# Minibinder design against a Bacteroidota Nudix hydrolase

The target was a Nudix hydrolase domain-containing protein from Bacteroidota, possibly represented here by a single domain. The site examined was a stretch of its surface made up of a helix, neighbouring strands and the adjoining loops.

Target sequence: MKKQPTVSVIVFRTLAQDTDVLLIHHRKFDRWMVPGGHVEPVENPNEAAIREVLEETGIGIRLVSFLHQLHPVSDAECLLPPEYLYQQLIPASSKEAAHYHIDMTYIGTAIGGELTLNAAETKAVRWVPIADIATVNTFEGTRSTITDTYNKLCNTPKQL

Starting binder sequence: SLQERAEELAQELAELMRERNGFSPDARAEGQAFLKGDSGYVRARIWAKPPGSDEEELVAVPLVKFENEEDLERKIEELMEKLR

This is the structural model for those sequences.
């Protein structure tokens, strides 16, 4: 089966004591999820993460990493590693055979832009208070990963 | 040439995206085109400095995939109309 590189991005904004996470309501899955998509041939995963969030939501982001260790070299550009790396089975459909997504989950913080609905791919976009994530119609893995990431954010506040 | 036209459109997209998404006028905005025959990609990259930092960070990477020159022109015009 094919294995395709994808990104998912957990995007936070913090206003005083309130932290929100950015979610999209995906037309195909009829559920809330984090923004994301395929890595295109002419981009690296960091670029794909920033691009997908902007395309789907209108929000500009700064990527952050709690795992990052710099080892600069003269003949390559260092990239931020994904915070999580998953192999997801995508079941066969009428349009595609079964395949895998190699999903690189990044963390970002909002630095600009206004929420913009992309009607071609999403039904809605919204900032969801982290306190409300337990009741959002989303995937269990998404909810769990957002919670784990938020705990990391709380323990390293200068990363914002 | 198609390469030159695509690079021109990429740069126009980069500059419009910087303006319309509220990035600083000081932000660096660069357009690039990558062709394979008549198809390819137009990419814009926008770098901005976070408050209190002297270092630029990549903050936006719009990307347009196209199948030929007509498709390129149409997609860019549609995107620019949404941004205006």
């Amino acid at each position: 089966m094919k294995k395709q590189p994808t990104v998912s991005v957990i995007v936070f904004r913090t206003l005083a004591q309130d932290t929100d996470v950015l979610l999209i309501h995906h037309r195909k899955f009829d559920r809330w999820m984090v923004p994301g998509g395929h890595v295109e041939p002419v981009e690296n995963p960091n670029e794909a993460a920033i691009r997908e969030v902007l395309e789907e939501t209108g929000i500009g982001i700064r990527l952050v990493s709690f795992l990052h260790q710099l080892h600069p070299v003269s003949d390559a550009e260092c990239l931020l590693p994904p915070e999580y790396l998953y192999q997801q089975l995508i079941p066969a459909s009428s349009k595609e055979a079964a395949h895998y997504h190699i999903d690189m989950t990044y963390i970002g913080t909002a630095i600009g832009g206004e929420l913009t609905l992309n009607a071609a791919e999403t039904k809605a976009v919204r900032w969801v208070p982290i306190a409300d994530i337990a009741t959002v119609n989303t995937f269990e893995g998404t909810r769990s990963t957002i919670t784990d990431t938020y705990n990391k954010l709380c323990n390293t506040p200068k990363q914002l | 040439s198609l390469q030159e036209r695509a690079e021109e459109l990429a740069q126009e997209l980069a500059e419009l995206m910087r303006e319309r998404n509220g990035f600083s006028p000081d932000a660096r905005a660069e357009g690039q085109a990558f062709l394979k025959g008549d198809s390819g990609y137009v990419r814009a990259r926008i770098w901005a400095k976070p408050p209190g930092s002297d270092e630029e960070e990549l903050v936006a990477v719009p990307l347009v995939k196209f199948e030929n020159e007509e498709d390129l022109e149409r997609k860019i015009e549609e995107l620019m109309e949404k941004l205006r």

All structures and outcomes below came from computational prediction, and none was measured in an experiment. The starting binder, an 84-residue miniprotein, could not be placed on the target with confidence. It served as the first template, meaning the best design so far, from which each variant was made and against which it was judged.

## Val61 to Gln

Changing Val61 to Gln, in the binder's third strand, made predicted binding weaker. The mutation replaced a compact, branched hydrocarbon that suits strands with a longer polar amide. Neither version had a dependable position on the target, so no particular contact could be blamed. The template kept valine.

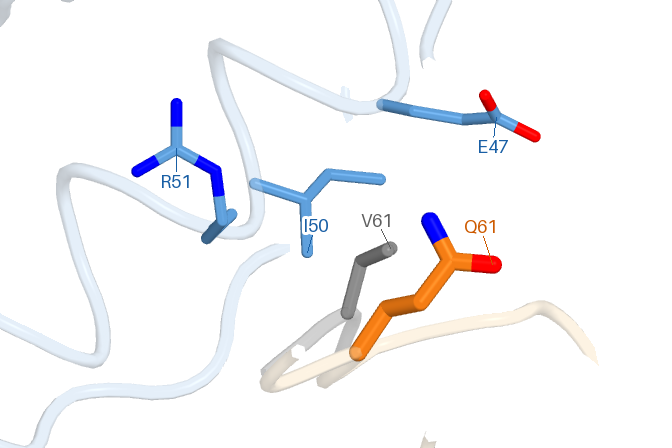
Binder Val61 to Gln near target Glu47, Ile50 and Arg51, with the old side chain gray, the new one orange and the target's residues blue. Throughout, dashed lines are the polar contacts of just the one model drawn; some don't hold up in repeat predictions, and the text doesn't count them.

## Tyr41 to Leu

Tyr41 to Leu, in the binder's second strand, gave a predicted loss. Leucine preserved some hydrophobic bulk but gave up the aromatic ring and its hydroxyl. With the complex uncertain before and after, contacts offered no explanation, and tyrosine stayed.

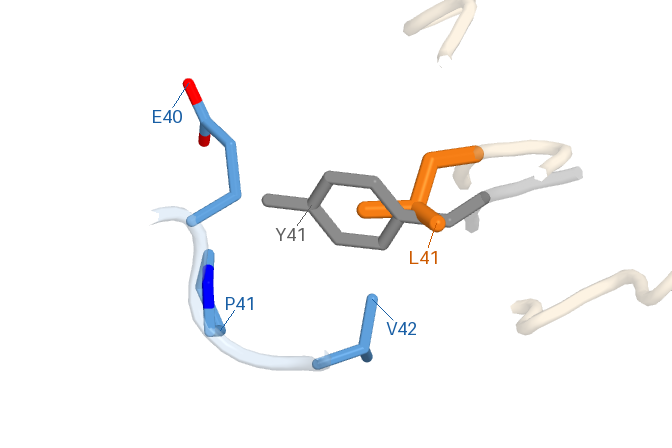
Binder Tyr41 to Leu, shown with target Glu40, Pro41 and Val42.

## Leu63 to Ser

Predicted binding was weaker when Leu63, in the third strand, became Ser. Serine is small and polar and has little surface to bury, which may have mattered, but neither design settled into a pose that could support that idea. The mutation was dropped.

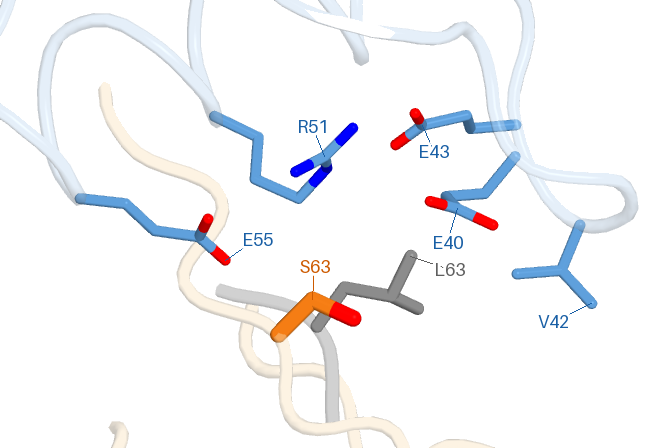
Binder Leu63 to Ser, shown with target Glu40, Val42, Glu43, Arg51 and Glu55.

## Tyr41 to Met and Leu58 to Pro

Combining Tyr41 to Met with Leu58 to Pro produced a predicted loss. Methionine put a flexible chain in place of a ring in the second strand. Proline, which has no backbone NH and often disrupts sheets, went into the third. The binder's placement remained unresolved, and the two effects could not be separated. The starting design remained the template.

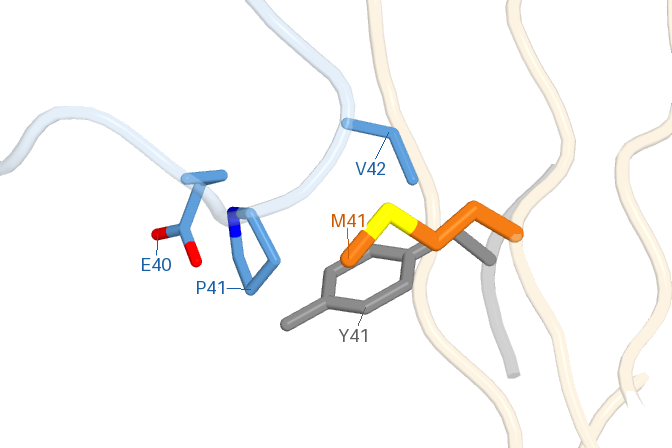
Binder Tyr41 to Met, shown with target Glu40, Pro41 and Val42.

## Asn21 to Ala and Arg45 to Lys

With Asn21 changed to Ala in the first helix and Arg45 to Lys in the second strand, predicted binding was stronger. The binder now took up a defined position, in which its Lys45 formed a salt bridge with Glu47 on the target helix. Its Ala21 made no consistent contact.

A positive amine suited the acidic target residue, but arginine was positive too, so charge alone did not explain the gain. Lysine's slimmer tip may have fitted better, or alanine may have helped indirectly through its preference for helices. Both mutations entered the template, with the credit unassigned.

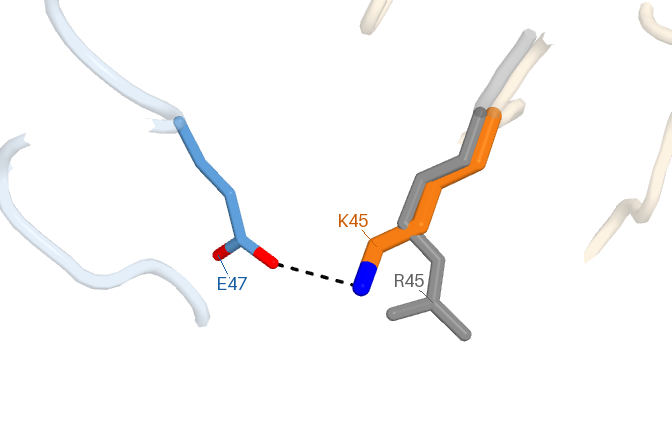
Binder Arg45 to Lys, shown with target Glu47.

## Ala60 to Gln and Lys65 to Gln

Two third-strand mutations, Ala60 to Gln and Lys65 to Gln, together led to weaker predicted binding. In the template, binder Ala60 had only grazed target Ile50 and Leu54, and Lys65 had no regular partner on the target. The variant could no longer be placed reliably. A longer polar side chain may have been unwelcome beside those two hydrophobic residues, although the charge removed at position 65 could also have contributed. Neither mutation was kept.

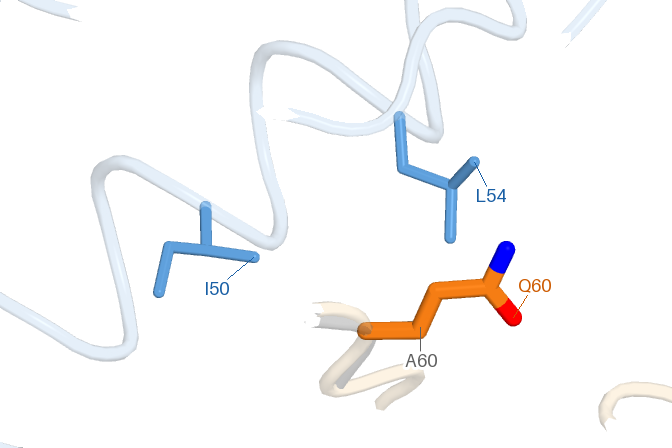
Binder Ala60 to Gln, shown with target Ile50 and Leu54.

## Arg43 to Glu and Lys82 to Thr

A large predicted loss followed Arg43 to Glu, in the second strand, paired with Lys82 to Thr, in the second helix. Binder Arg43 had hydrogen-bonded to the backbone of target Val42, whereas Lys82 had merely brushed target Asn118. No well-defined complex survived the changes.

Glutamate could not replace arginine as a hydrogen-bond donor, and it brought negative charge toward a region containing target Glu47. That made position 43 the likelier cause, though it was not tested alone. The template was unchanged.

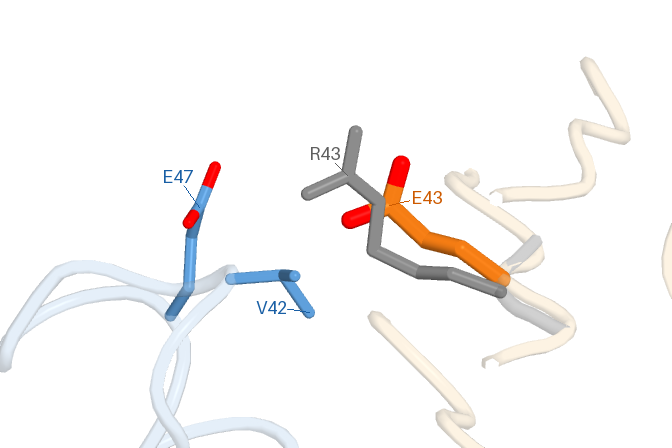
Binder Arg43 to Glu, shown with target Val42 and Glu47.

## Leu58 to His

Leu58 to His made predicted binding much weaker. The binder's leucine, in the third strand, had rested against target Ile50, pairing two aliphatic side chains. With histidine, the binder's position became uncertain. A flat, polar ring was probably a poor substitute for leucine on this hydrophobic spot, and the variant was discarded.

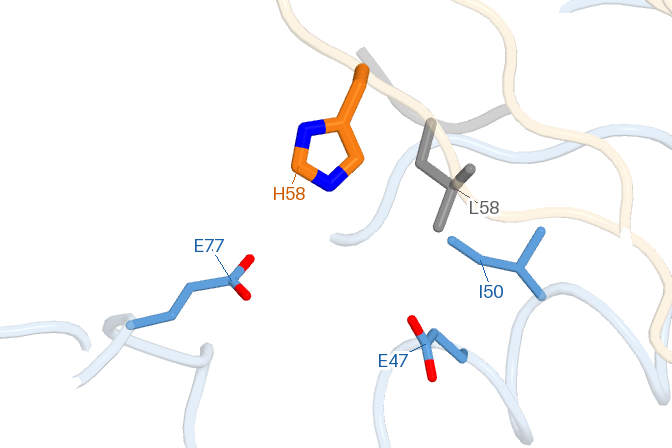
Binder Leu58 to His, shown with target Glu47, Ile50 and Glu77.

## Glu57 to Asp

Shortening Glu57 to Asp, in the third strand, brought a predicted gain. The binder's glutamate had lain against target Arg62. Aspartate kept that contact and added a salt bridge to the same residue. Since the charge was unchanged, the shorter side chain probably positioned its carboxylate better.

Farther along the strand, binder Val61 traded its contact with target Glu47 for one with Arg51, suggesting a small adjustment in how the strand sat. Asp57 joined the template.

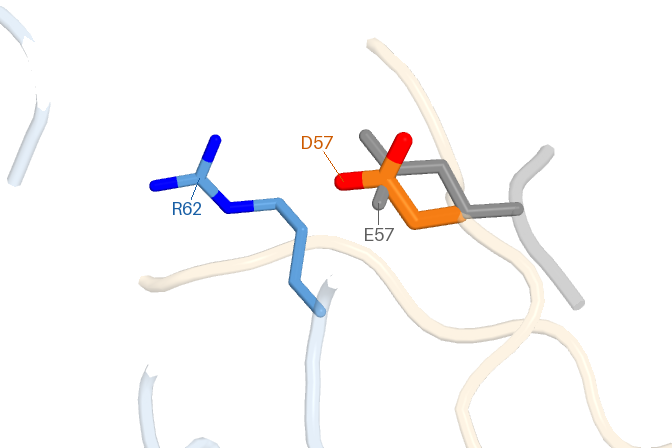
Binder Glu57 to Asp, shown with target Arg62.

## Tyr41 to Lys

Replacing Tyr41 with Lys caused a large predicted loss. In this template, the binder's tyrosine had hydrogen-bonded to target Glu40 and lain against both Glu40 and Val42. The lysine variant lacked a reliable pose, even though a positive charge might have seemed a good match for glutamate.

Leucine and methionine had also appeared in weaker variants, the latter alongside another mutation. A broad ring with a polar tip probably served this target loop better than any of those nonaromatic chains. Tyr41 was retained.

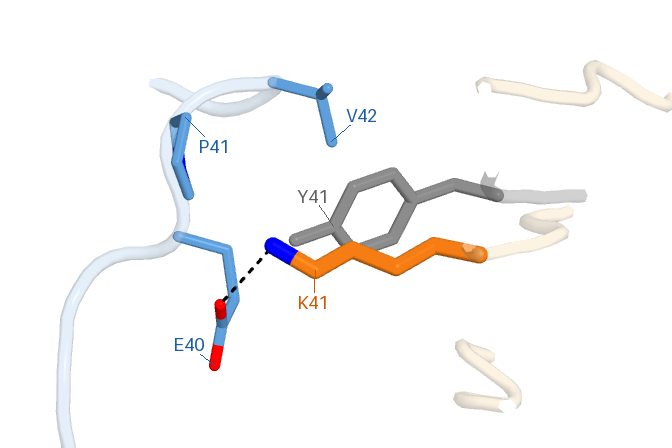
Binder Tyr41 to Lys, shown with target Glu40, Pro41 and Val42.

## Leu58 to Tyr

Predicted binding was far weaker with Leu58 changed to Tyr. The leucine's contact with target Ile50 gave way to an unresolved complex, as it had with histidine. Both rings are rigid and carry polar atoms, so the position seemed to call for leucine's aliphatic shape more than for bulk. The earlier proline variant was consistent with this but was confounded by its second mutation. Leucine stayed in the template.

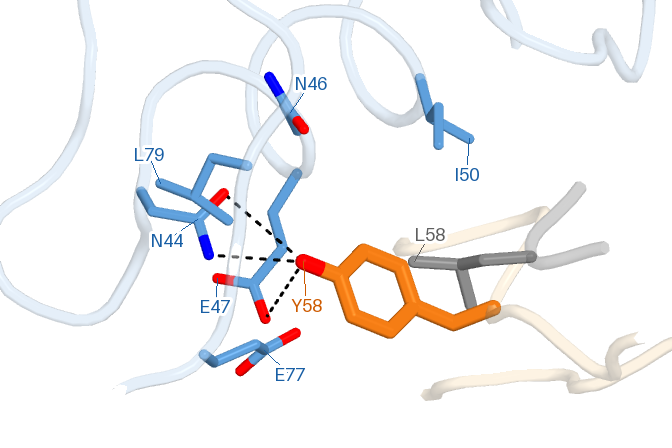
Binder Leu58 to Tyr, shown with target Asn44, Asn46, Glu47, Ile50, Glu77 and Leu79.

## Val59 to Ile and Val61 to Lys

The third-strand pair Val59 to Ile and Val61 to Lys gave a large predicted loss. Binder Val59 had made a backbone-to-backbone hydrogen bond with target Ile61 and nestled against target Ile61 and Ile111. Binder Val61 had sat against target Ile50 and Arg51. The variant had no dependable binding arrangement.

Lysine would have placed a positive charge beside a hydrophobic residue and an arginine, making it a plausible culprit. Isoleucine was the milder change, but its extra carbon could have crowded the backbone pairing. Both valines were kept.

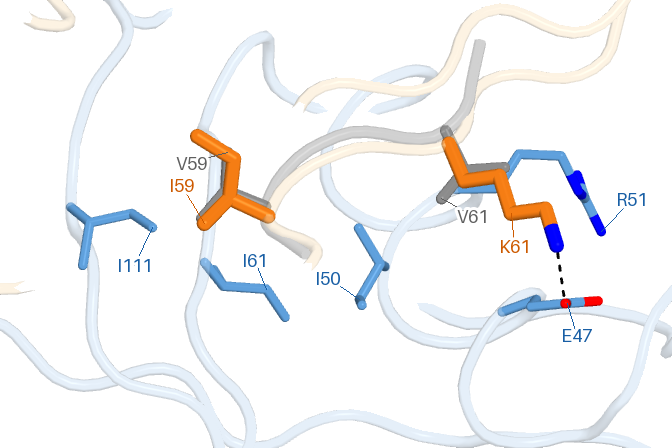
Binder Val59 to Ile and Val61 to Lys, shown with target Glu47, Ile50, Arg51, Ile61 and Ile111.

## Lys45 to Ala and Val61 to Ala

Trimming both Lys45 and Val61 to Ala left predicted binding much weaker. Binder Lys45 had lain along target Glu47 and formed a salt bridge with it, while Val61 had covered parts of target Ile50 and Arg51. With alanines, the binder could not be confidently positioned.

The mutations removed a charge pair and hydrophobic surface from the same target helix, and either could have driven the loss. Glutamine, lysine and alanine at binder position 61 had now all appeared in weaker variants, although only glutamine was tested alone. The template stood.

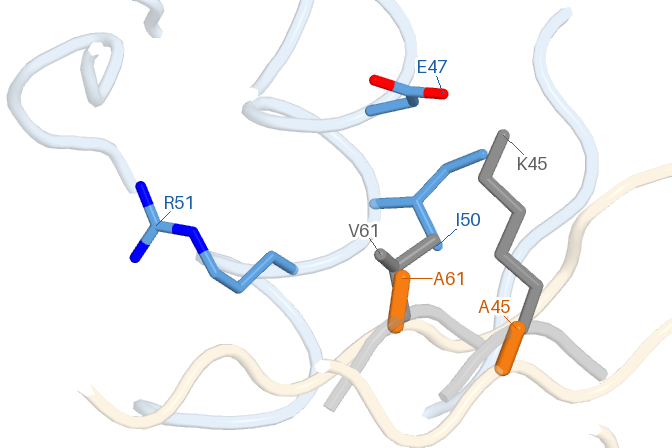
Binder Val61 to Ala and Lys45 to Ala, shown with target Glu47, Ile50 and Arg51.

## Ala21 to Leu and Pro62 to Arg

Ala21 to Leu, in the first helix, together with Pro62 to Arg, in the third strand, yielded a large predicted gain. In this template, binder Ala21 made a backbone-to-backbone hydrogen bond with target Gly113. Leucine preserved the bond and added side-chain contacts with target Leu54 and Gly113. Binder Pro62 had touched target Leu54, whereas the arginine lay against target Glu55. The binder's Phe23, in a loop, also gained a contact with target Ile111.

Leucine plausibly covered hydrophobic surface beyond alanine's reach. Arginine brought a complementary charge near Glu55, though no salt bridge was seen, and it restored a backbone NH to the strand. The individual contributions were unknown, and both mutations were carried forward.

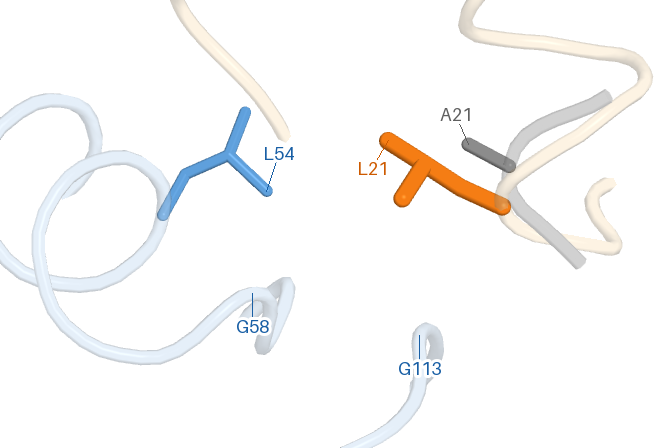
Binder Ala21 to Leu, shown with target Leu54, Gly58 and Gly113.

## Phe34 to Ile

Phe34 to Ile, in the binder's first strand, made predicted binding stronger. Phenylalanine had found no lasting contact with the target, while isoleucine settled against target Val42. The smaller, branched side chain probably matched the valine's surface better, and its preference for strands may also have helped. The mutation was adopted.

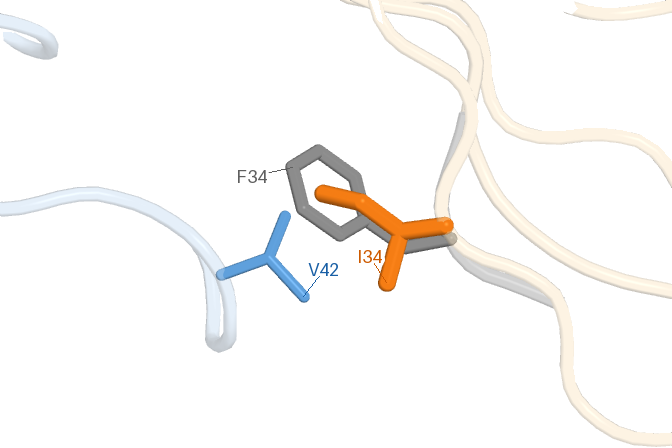
Binder Phe34 to Ile, shown with target Val42.

## The best design

The Phe34 to Ile variant was the best overall, with a confidently modelled interface and far stronger predicted binding than the starting design. It carried Asn21 to Leu (by way of Ala), Phe34 to Ile, Arg45 to Lys, Glu57 to Asp and Pro62 to Arg.

Final binder sequence: SLQERAEELAQELAELMRERLGFSPDARAEGQAILKGDSGYVRAKIWAKPPGSDEEDLVAVRLVKFENEEDLERKIEELMEKLR

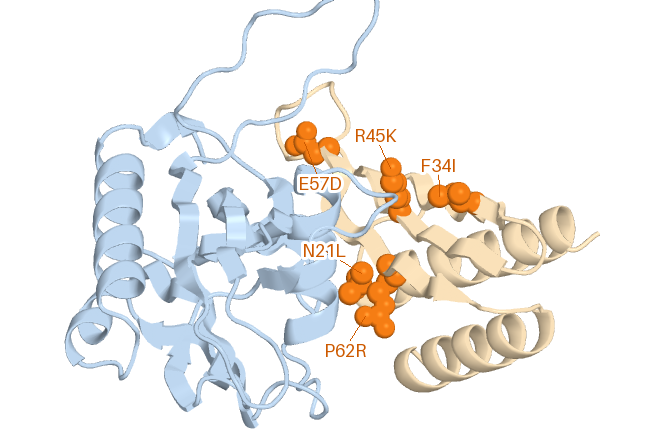
The whole final complex, with the target pale blue, the binder pale orange and the side chains that differ from the start as orange spheres.

## What the predictions favored at this site

The predictions favored a binder strand laid across the target helix and hydrogen-bonded, backbone to backbone, from binder Val59 to target Ile61. Aliphatic side chains supplied much of the contact. Binder Leu58 and Val61 met target Ile50, Leu21 met Leu54, and Ile34 and Leu63 met Val42. Binder Val59 and the aromatic Phe23 covered target Ile111, while Tyr41 was the preferred residue beside the target's Glu40 to Val42 loop.

Around these contacts, the predictions favored complementary charge. Binder Arg43 and Lys45 both formed salt bridges with target Glu47 in the final model, and Arg43 also hydrogen-bonded to the target's Val42 backbone. Binder Arg62 lay against target Leu54 and Glu55. Aspartate was preferred to glutamate at binder position 57, next to target Arg62, although that salt bridge did not appear in the final model.

The clearest changes to avoid in the binder were polar rings at position 58, leucine or lysine at 41, glutamine at 61 and serine at 63. Paired mutations argued less firmly against an acid at 43, alanine at 45, glutamine at 60, and lysine or alanine at 61. Overall, the predictions favored closely fitting hydrophobic side chains flanked by well-placed charges.